The target was a GntR family transcriptional regulator from Jiangella.

Target sequence: MEEEPPSPIEGPGYRWENLADLLAGQIEAGQIPPDAKLPSLRELSETYDVSLNTAKAAVKDLRERGLVVTWHGGGSYAIGPRTKERRDRRLQRPSEDPGDAAPGA

Starting binder sequence: SREELLRKVSEIIEVYRRIADIIGASEEVRKLVDELEEAARKRAPSKIIKKKVLKAYFALMDAAGRLSTPEYEELKKRSPSLIWEILQAIKAQ

Here is the predicted structure of the unmutated complex.
Amino acid sequence: MEEEPPSPIEGPGYRWENLADLLAGQIEAGQIPPDAKLPSLRELSETYDVSLNTAKAAVKDLRERGLVVTWHGGGSYAIGPRTKERRDRRLQRPSEDPGDAAPGA
Amino acid sequence: SREELLRKVSEIIEVYRRIADIIGASEEVRKLVDELEEAARKRAPSKIIKKKVLKAYFALMDAAGRLSTPEYEELKKRSPSLIWEILQAIKAQ
């Protein structure tokens, strides 16, 4: 009996991981377009018939994988050119030297 | 359209059955795929078909655990795309 995380969320253990993998596949295939806003946690819960906690854990996993970016008050977005540029501008904003992150190209 | 939805459902059933064969899925898991197929054949409401597509998906992924053969990985990648297409076909009704 291997160690399984306890899951007070309905369904098999790792349901959030399987949902995260499903959404990751859709992002990587471009069906959730780059820079597109992900459905809300409620919309994910209703669409995929999972609990809100499962949807929340799945989106958290997508952020940790770098597939989703979350903004204050604005929700979560699939990674793409605009979300990458917006995140990069935020990281190089005036609290530090603006010339710092000049990759070749 | 209804025909497009049922065609995509038939396609994902084939994928699901192949996954079930590869992983040696239990009779309980295979029954979920059978129930999806029957719902499609009886032209059940789209909401019912959606629930059965997702229930079978999660049951198969859970049963597969950490399997990592190339054939399984290819089929596993196709399932999210087909699910997306099924969801879009339902929304377009």

Every structure and every effect on binding described here came from computation, not from experiment.

The first candidate carried D62E, in helix 3 of the binder, where Asp62 rested against the target's Pro12. In the prediction, the mutation seemed to help binding. Glu62 formed a salt bridge with the target's Arg15, probably because an extra methylene group brought the same negative charge within reach of the arginine. This candidate became the current lead.

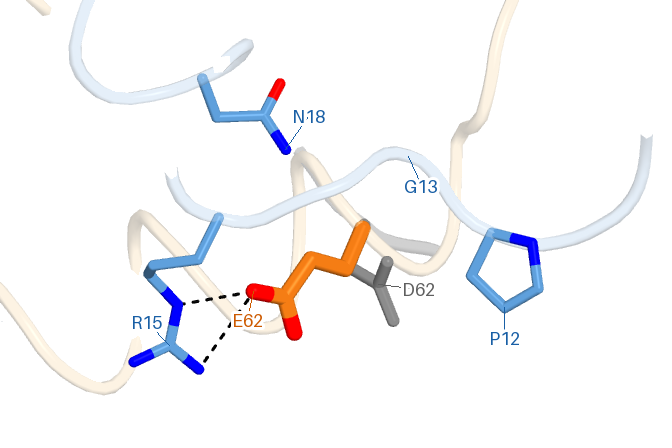
D62E is shown with the old side chain in gray, the new one in orange, and target residues Pro12, Gly13, Arg15 and Asn18 in blue. In every panel, a dashed line is a polar contact in that particular model; a bond that most other predictions lack is treated as absent in the text.

K50F replaced a helix 3 lysine that hydrogen-bonded to the backbone of the target's Thr47. It yielded a binder predicted to grip the target about as firmly as the current lead. Phe50 lay against Thr47, while the binder's Leu87 lost contact with the target's Tyr48. The new nonpolar contact may have roughly offset what was given up. The mutation was not kept.

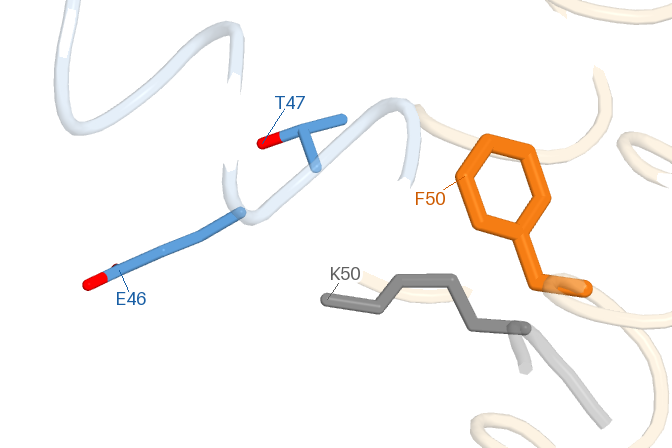
K50F is shown beside target residues Glu46 and Thr47.

I83L altered a helix 4 isoleucine that only grazed the target's Leu22, Gln26 and Tyr48. Predicted affinity declined steeply from that of the current lead. Leu83 settled against Leu22, and the binder's Lys50 gained a hydrogen bond to the backbone of the target's Glu46, so the contacts did not explain the loss. Ile83 was retained.

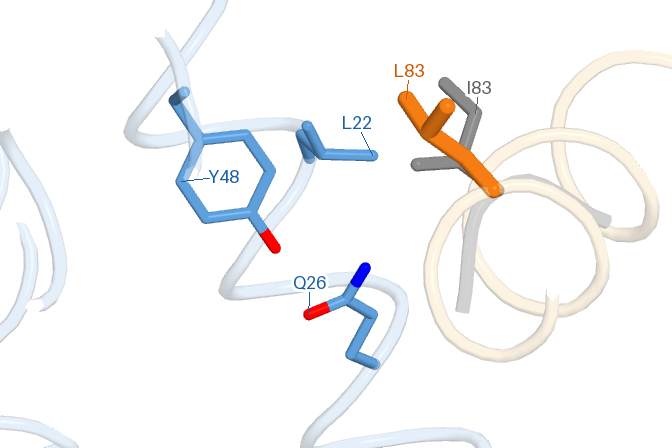
I83L is shown among target residues Leu22, Gln26 and Tyr48.

E85R reversed the charge of a helix 4 glutamate in faint contact with the target's Gln31. Against the current lead, it lost heavily on computed binding and was discarded. The binder could no longer be placed reliably on the target, leaving no new contacts to interpret. The negative charge may have mattered to the binder's own structure or to longer-range electrostatics.

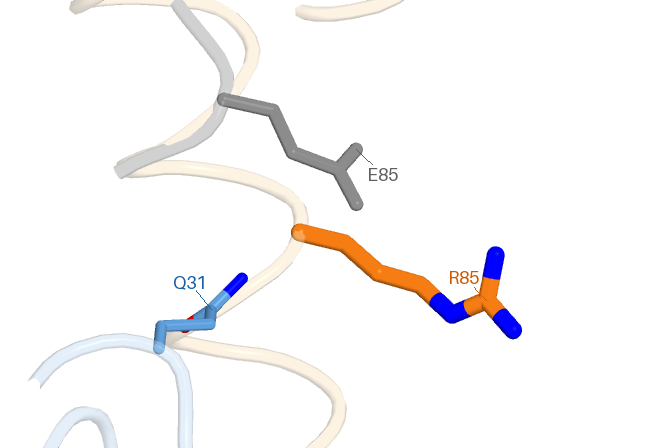
E85R is shown near the target's Gln31, with the variant laid onto the earlier design's pose.

L54Y put an aromatic ring in helix 3, where Leu54 leaned on the target's Tyr48. Following the mutation, the modelled complex was far less stable. Tyr54 reached both Thr47 and Tyr48 of the target, but the binder's Lys50 lost its hydrogen bond to the Thr47 backbone. The ring was plausibly too bulky to fit without disturbing its neighbors, and leucine stayed.

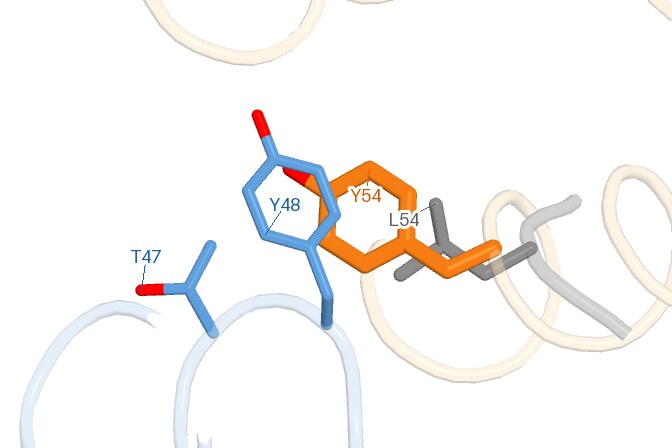
L54Y is shown with target residues Thr47 and Tyr48.

K51Y removed a helix 3 lysine that formed a salt bridge with the target's Asp49 in the current lead. The mutation seemed to hurt predicted binding. Tyr51 merely brushed Asp49, and the binder's Phe58 lost its contacts with the target's Arg15, Leu19 and Val50. A neutral ring could not replace the charge pair, which may also have helped to seat the helix. Lys51 was kept.

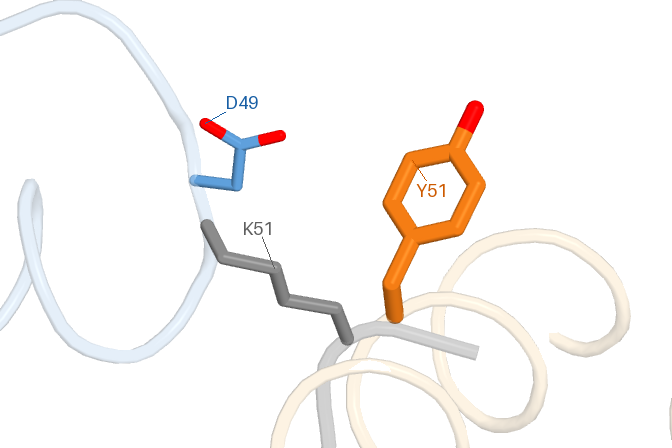
K51Y is shown next to the target's Asp49.

S81T added a methyl group to a helix 4 serine that hydrogen-bonded to the target's Gln31 through both backbone and side chain. The resulting binder was predicted to hold the target more firmly than the current lead. Thr81 kept the backbone bond and exchanged the side-chain bond for packing against Gln31, while the binder's Pro80 lost contact with the target's Gly25. A snugger fit against the glutamine may have accounted for the gain. The current lead now carried D62E and S81T.

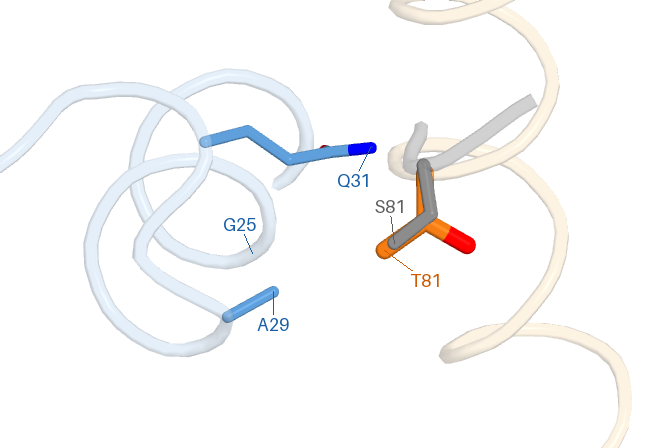
S81T is shown with target residues Gly25, Ala29 and Gln31.

L54W exchanged the binder's leucine beside the target's Tyr48 for tryptophan. Computed affinity fell far below that of the current lead, and no dependable arrangement of the complex emerged. Together with the tyrosine result, this suggested that position 54 had little room for a large, rigid ring. The mutation was dropped.

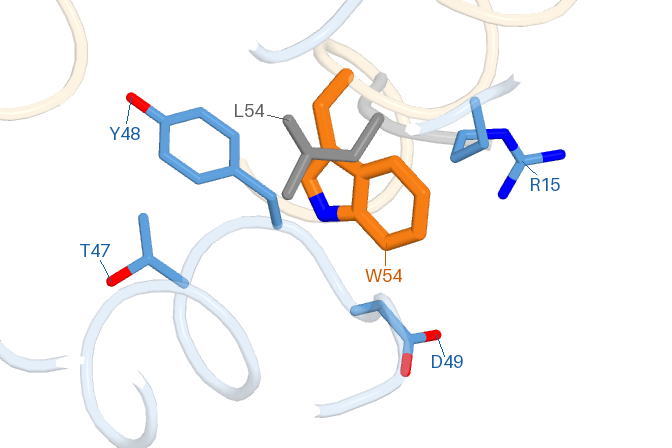
L54W is shown with target residues Arg15, Thr47, Tyr48 and Asp49.

F58M changed the helix 3 phenylalanine that nestled among the target's Arg15, Asn18, Leu19 and Val50. Set against the current lead, the candidate lost by a wide margin on predicted binding. Met58 held on only to Asn18, and the salt bridge from the binder's Glu62 to Arg15 disappeared. A slender, flexible chain apparently could not cover the patch that the flat ring had spanned. Phe58 remained.

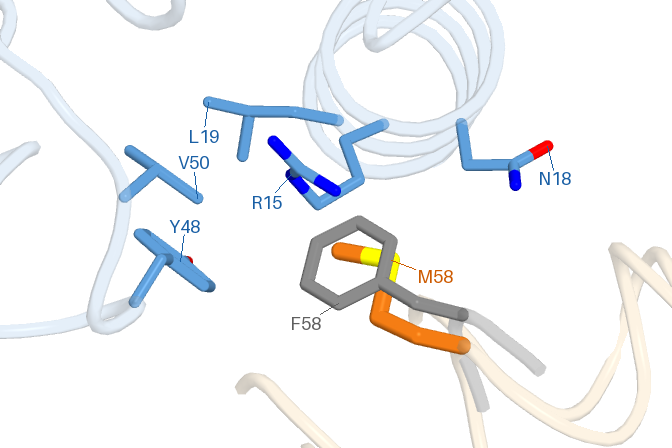
F58M is shown among target residues Arg15, Asn18, Leu19, Tyr48 and Val50.

W84Y substituted a smaller aromatic residue for the helix 4 tryptophan lying across the target's Gln26 and Gln31. After this mutation, the modelled complex was about as stable as that of the current lead. Tyr84 preserved those contacts and hydrogen-bonded to the Gln31 backbone, and the binder's Pro80 again met the target's Gly25. Either ring seemed able to cover the glutamines, with no evident benefit from the added bond. Trp84 was left in place.

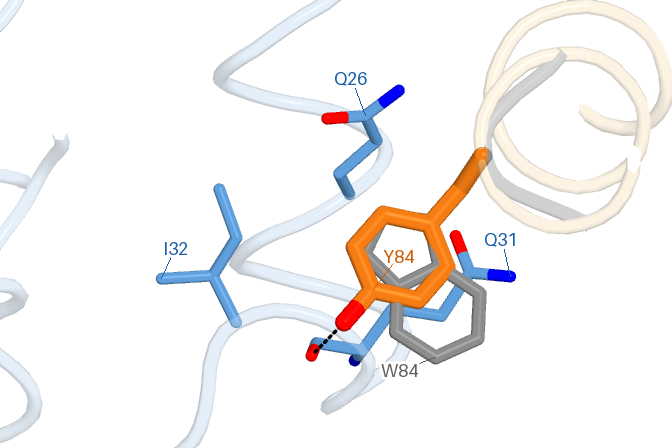
W84Y is shown with target residues Gln26, Gln31 and Ile32.

The next candidate combined F58D and P80Y. The binder's Phe58 contacted the target's Arg15, Asn18, Leu19 and Val50, while Pro80, in helix 4, sat against the target's Leu22 and hydrogen-bonded through its backbone to Gln26. In the calculation, the pair seemed to hurt binding severely, and the binder's position on the target became uncertain. A charge in a partly nonpolar patch or a bulky ring at position 80 could each have been responsible. Neither mutation went forward.

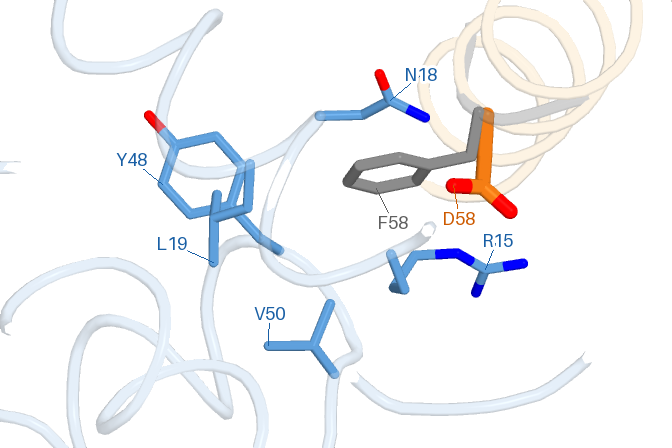
F58D is shown with target residues Arg15, Asn18, Leu19, Tyr48 and Val50, with the variant laid onto the earlier design's pose.

L54I and T81S came together, changing the binder's leucine against the target's Tyr48 and its threonine against the target's Gln31. They gave a binder expected to grip about as firmly as the current lead. Ile54 still met Tyr48, which the binder's Phe58 now also contacted, and Ser81 recovered its side-chain hydrogen bond to Gln31. Either the changes around Tyr48 compensated for the return to serine, or threonine's advantage depended on its setting. The current lead was unchanged.

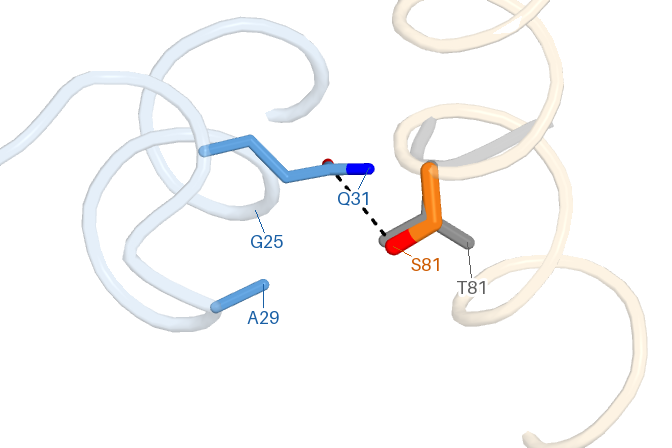
T81S is shown beside target residues Gly25, Ala29 and Gln31.

Y57F removed the hydroxyl from a helix 3 tyrosine resting on the target's Leu22, and T81R, in the same candidate, replaced the threonine at the target's Gln31. Predicted affinity declined relative to the current lead. Phe57 stayed on Leu22, and Arg81 maintained the interactions with Gln31 while extending to the target's Ala29. These contacts offered no clear cause, and the loss could not be assigned to either mutation alone. Both were set aside.

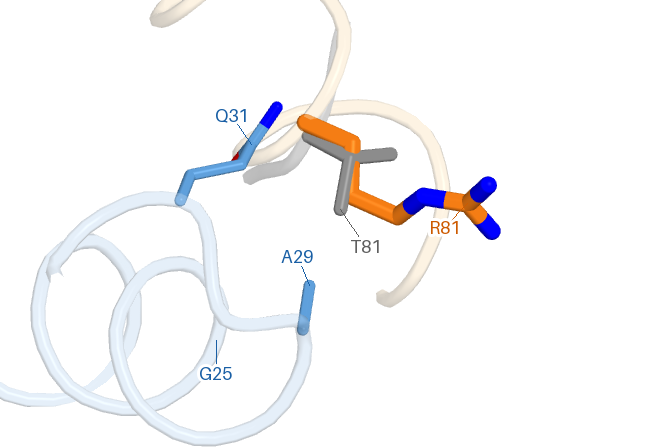
T81R is shown with target residues Gly25, Ala29 and Gln31.

Y57R placed a charged side chain where the binder's tyrosine covered the target's Leu22. Against the current lead, it lost badly on modelled binding. Arg57 still touched Leu22 and hydrogen-bonded to the backbone of the target's Asn18, and the binder's Lys50 and Pro80 gained contacts with the target's Glu46 and Gly25, respectively. However, the binder's Phe58 parted from the target's Leu19, and Thr81 lost its backbone bond to the target's Gln31. Arginine was probably a poor substitute for an aromatic ring over a leucine, and it was not adopted.

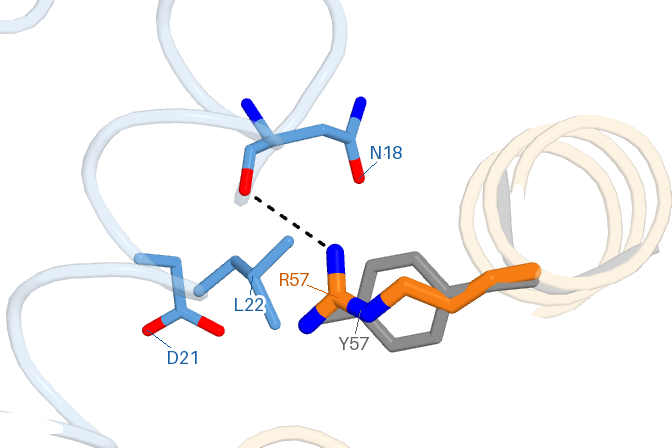
Y57R is shown with target residues Asn18, Asp21 and Leu22.

F58Y and E62K jointly altered the binder's ring among the target's Arg15, Asn18, Leu19 and Val50 and the glutamate paired with Arg15. With both mutations, the computed complex was less stable than that of the current lead. Tyr58 hydrogen-bonded to the backbone of the target's Tyr48 but left Leu19, and Lys62 made no salt bridge, only skimming the target's Pro12, Gly13 and Asn18. The binder gained contacts through Lys50, Tyr57 and Pro80 but lost the backbone bond from Thr81. A positive charge near Arg15 was a plausible cause, though the added hydroxyl could have contributed. The pair was not kept.

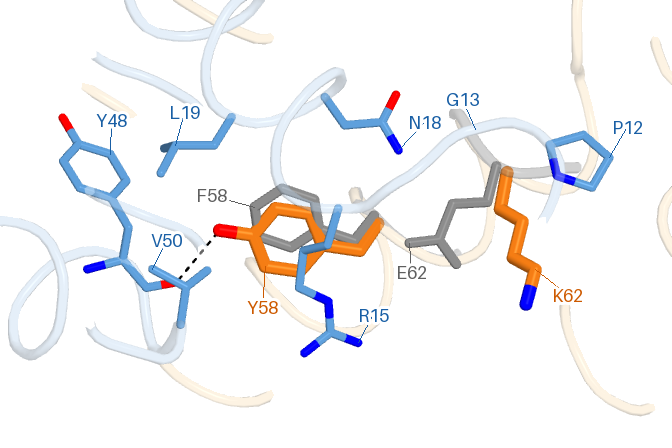
F58Y and E62K are shown with target residues Pro12, Gly13, Arg15, Asn18, Leu19, Tyr48 and Val50.

R66K and P80A changed a binder loop arginine lightly touching the target's Glu17 and the helix 4 proline that met the target's Leu22 and Gln26. Together they seemed to help predicted binding. Lys66 grazed the target's Ile9, and Ala80 kept both the packing against Leu22 and the backbone bond to Gln26. The binder's Tyr57 gained a hydrogen bond to the backbone of the target's Asn18, and its Lys76 drew against the target's Asp21. Removing the rigid proline may have let the helices settle better, but neither mutation was tested alone. Both entered the current lead.

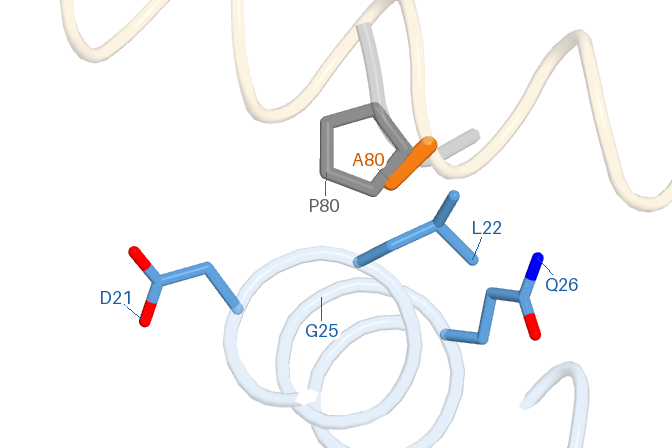
P80A is shown with target residues Asp21, Leu22, Gly25 and Gln26.

K76Y replaced the helix 4 lysine that lay along the target's Asp21 and formed a salt bridge with it. It produced a binder predicted to grip far less firmly than the current lead. Tyr76 stayed against Asp21 and hydrogen-bonded to its backbone, but offered the carboxylate no opposite charge. As at position 51, the ion pair appeared to matter more than mere contact. Lys76 was retained.

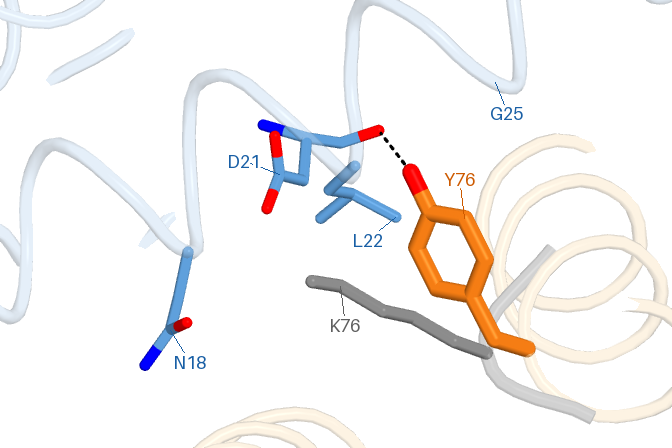
K76Y is shown with target residues Asn18, Asp21, Leu22 and Gly25.

L54I, this time alone, shifted the branch point of the binder side chain adjoining the target's Tyr48. Predicted affinity showed no real departure from that of the current lead. Ile54 maintained the contact, although the binder's Lys50 and Glu62 lost hydrogen bonds to the target backbone at Thr47 and Gly13, respectively. The site seemed to accept either aliphatic residue of this size, and the mutation was not carried forward.

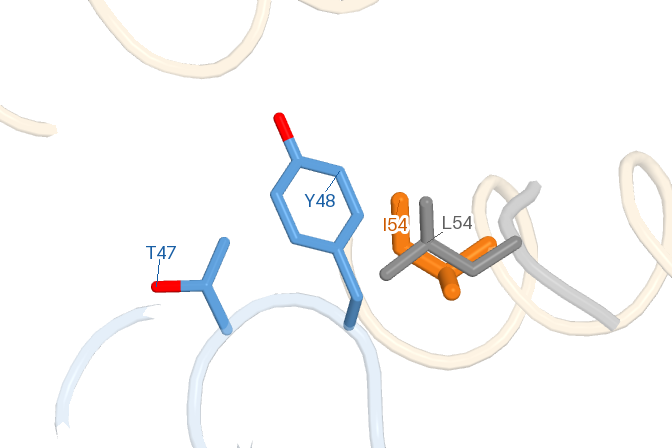
L54I is shown beside target residues Thr47 and Tyr48.

The best design overall carried D62E, R66K, P80A and S81T. It was predicted to bind far better than the starting design, and its interface was modelled with confidence.

Final binder sequence: SREELLRKVSEIIEVYRRIADIIGASEEVRKLVDELEEAARKRAPSKIIKKKVLKAYFALMEAAGKLSTPEYEELKKRSATLIWEILQAIKAQ

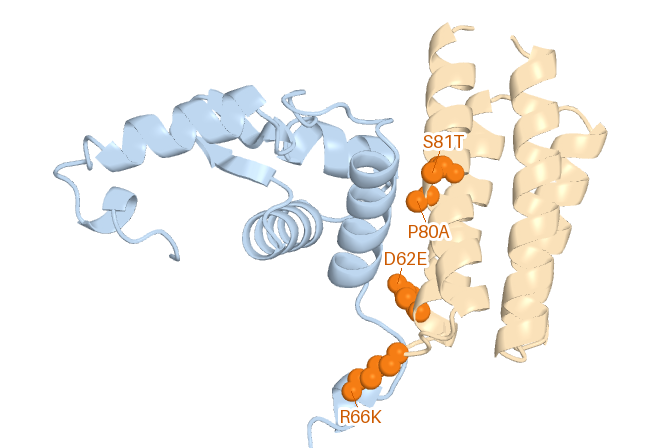
The whole final complex is shown with the target in pale blue, the binder in pale orange, and the side chains that differ from the start as orange spheres.

The predictions favored a binder that met this target with helices 3 and 4, combining closely fitted nonpolar side chains with complementary charges. On helix 3, they preferred phenylalanine at position 58 for the target's Arg15, Asn18, Leu19 and Val50, tyrosine at 57 for its Leu22, and leucine or isoleucine at 54 for its Tyr48. On helix 4, they favored isoleucine at 83, tryptophan or tyrosine at 84, and a small hydroxyl-bearing residue at 81 beside the target's Gln31, with threonine ahead of serine when compared alone. Alanine at 80 was favored in combination with lysine at 66. The binder's Met61 and Leu87 also lay in the interface but were never varied.

The preferred charges were glutamate at binder position 62 for the target's Arg15, lysine at 76 for its Asp21, and lysine at 51 near its Asp49, whereas position 50 accepted phenylalanine in place of lysine. The predictions argued against tyrosine at 51 or 76, large rings at 54, arginine at 57 and methionine at 58. They also disfavored leucine at 83 and arginine at 85, so even residues in light contact with the target were not necessarily free to change.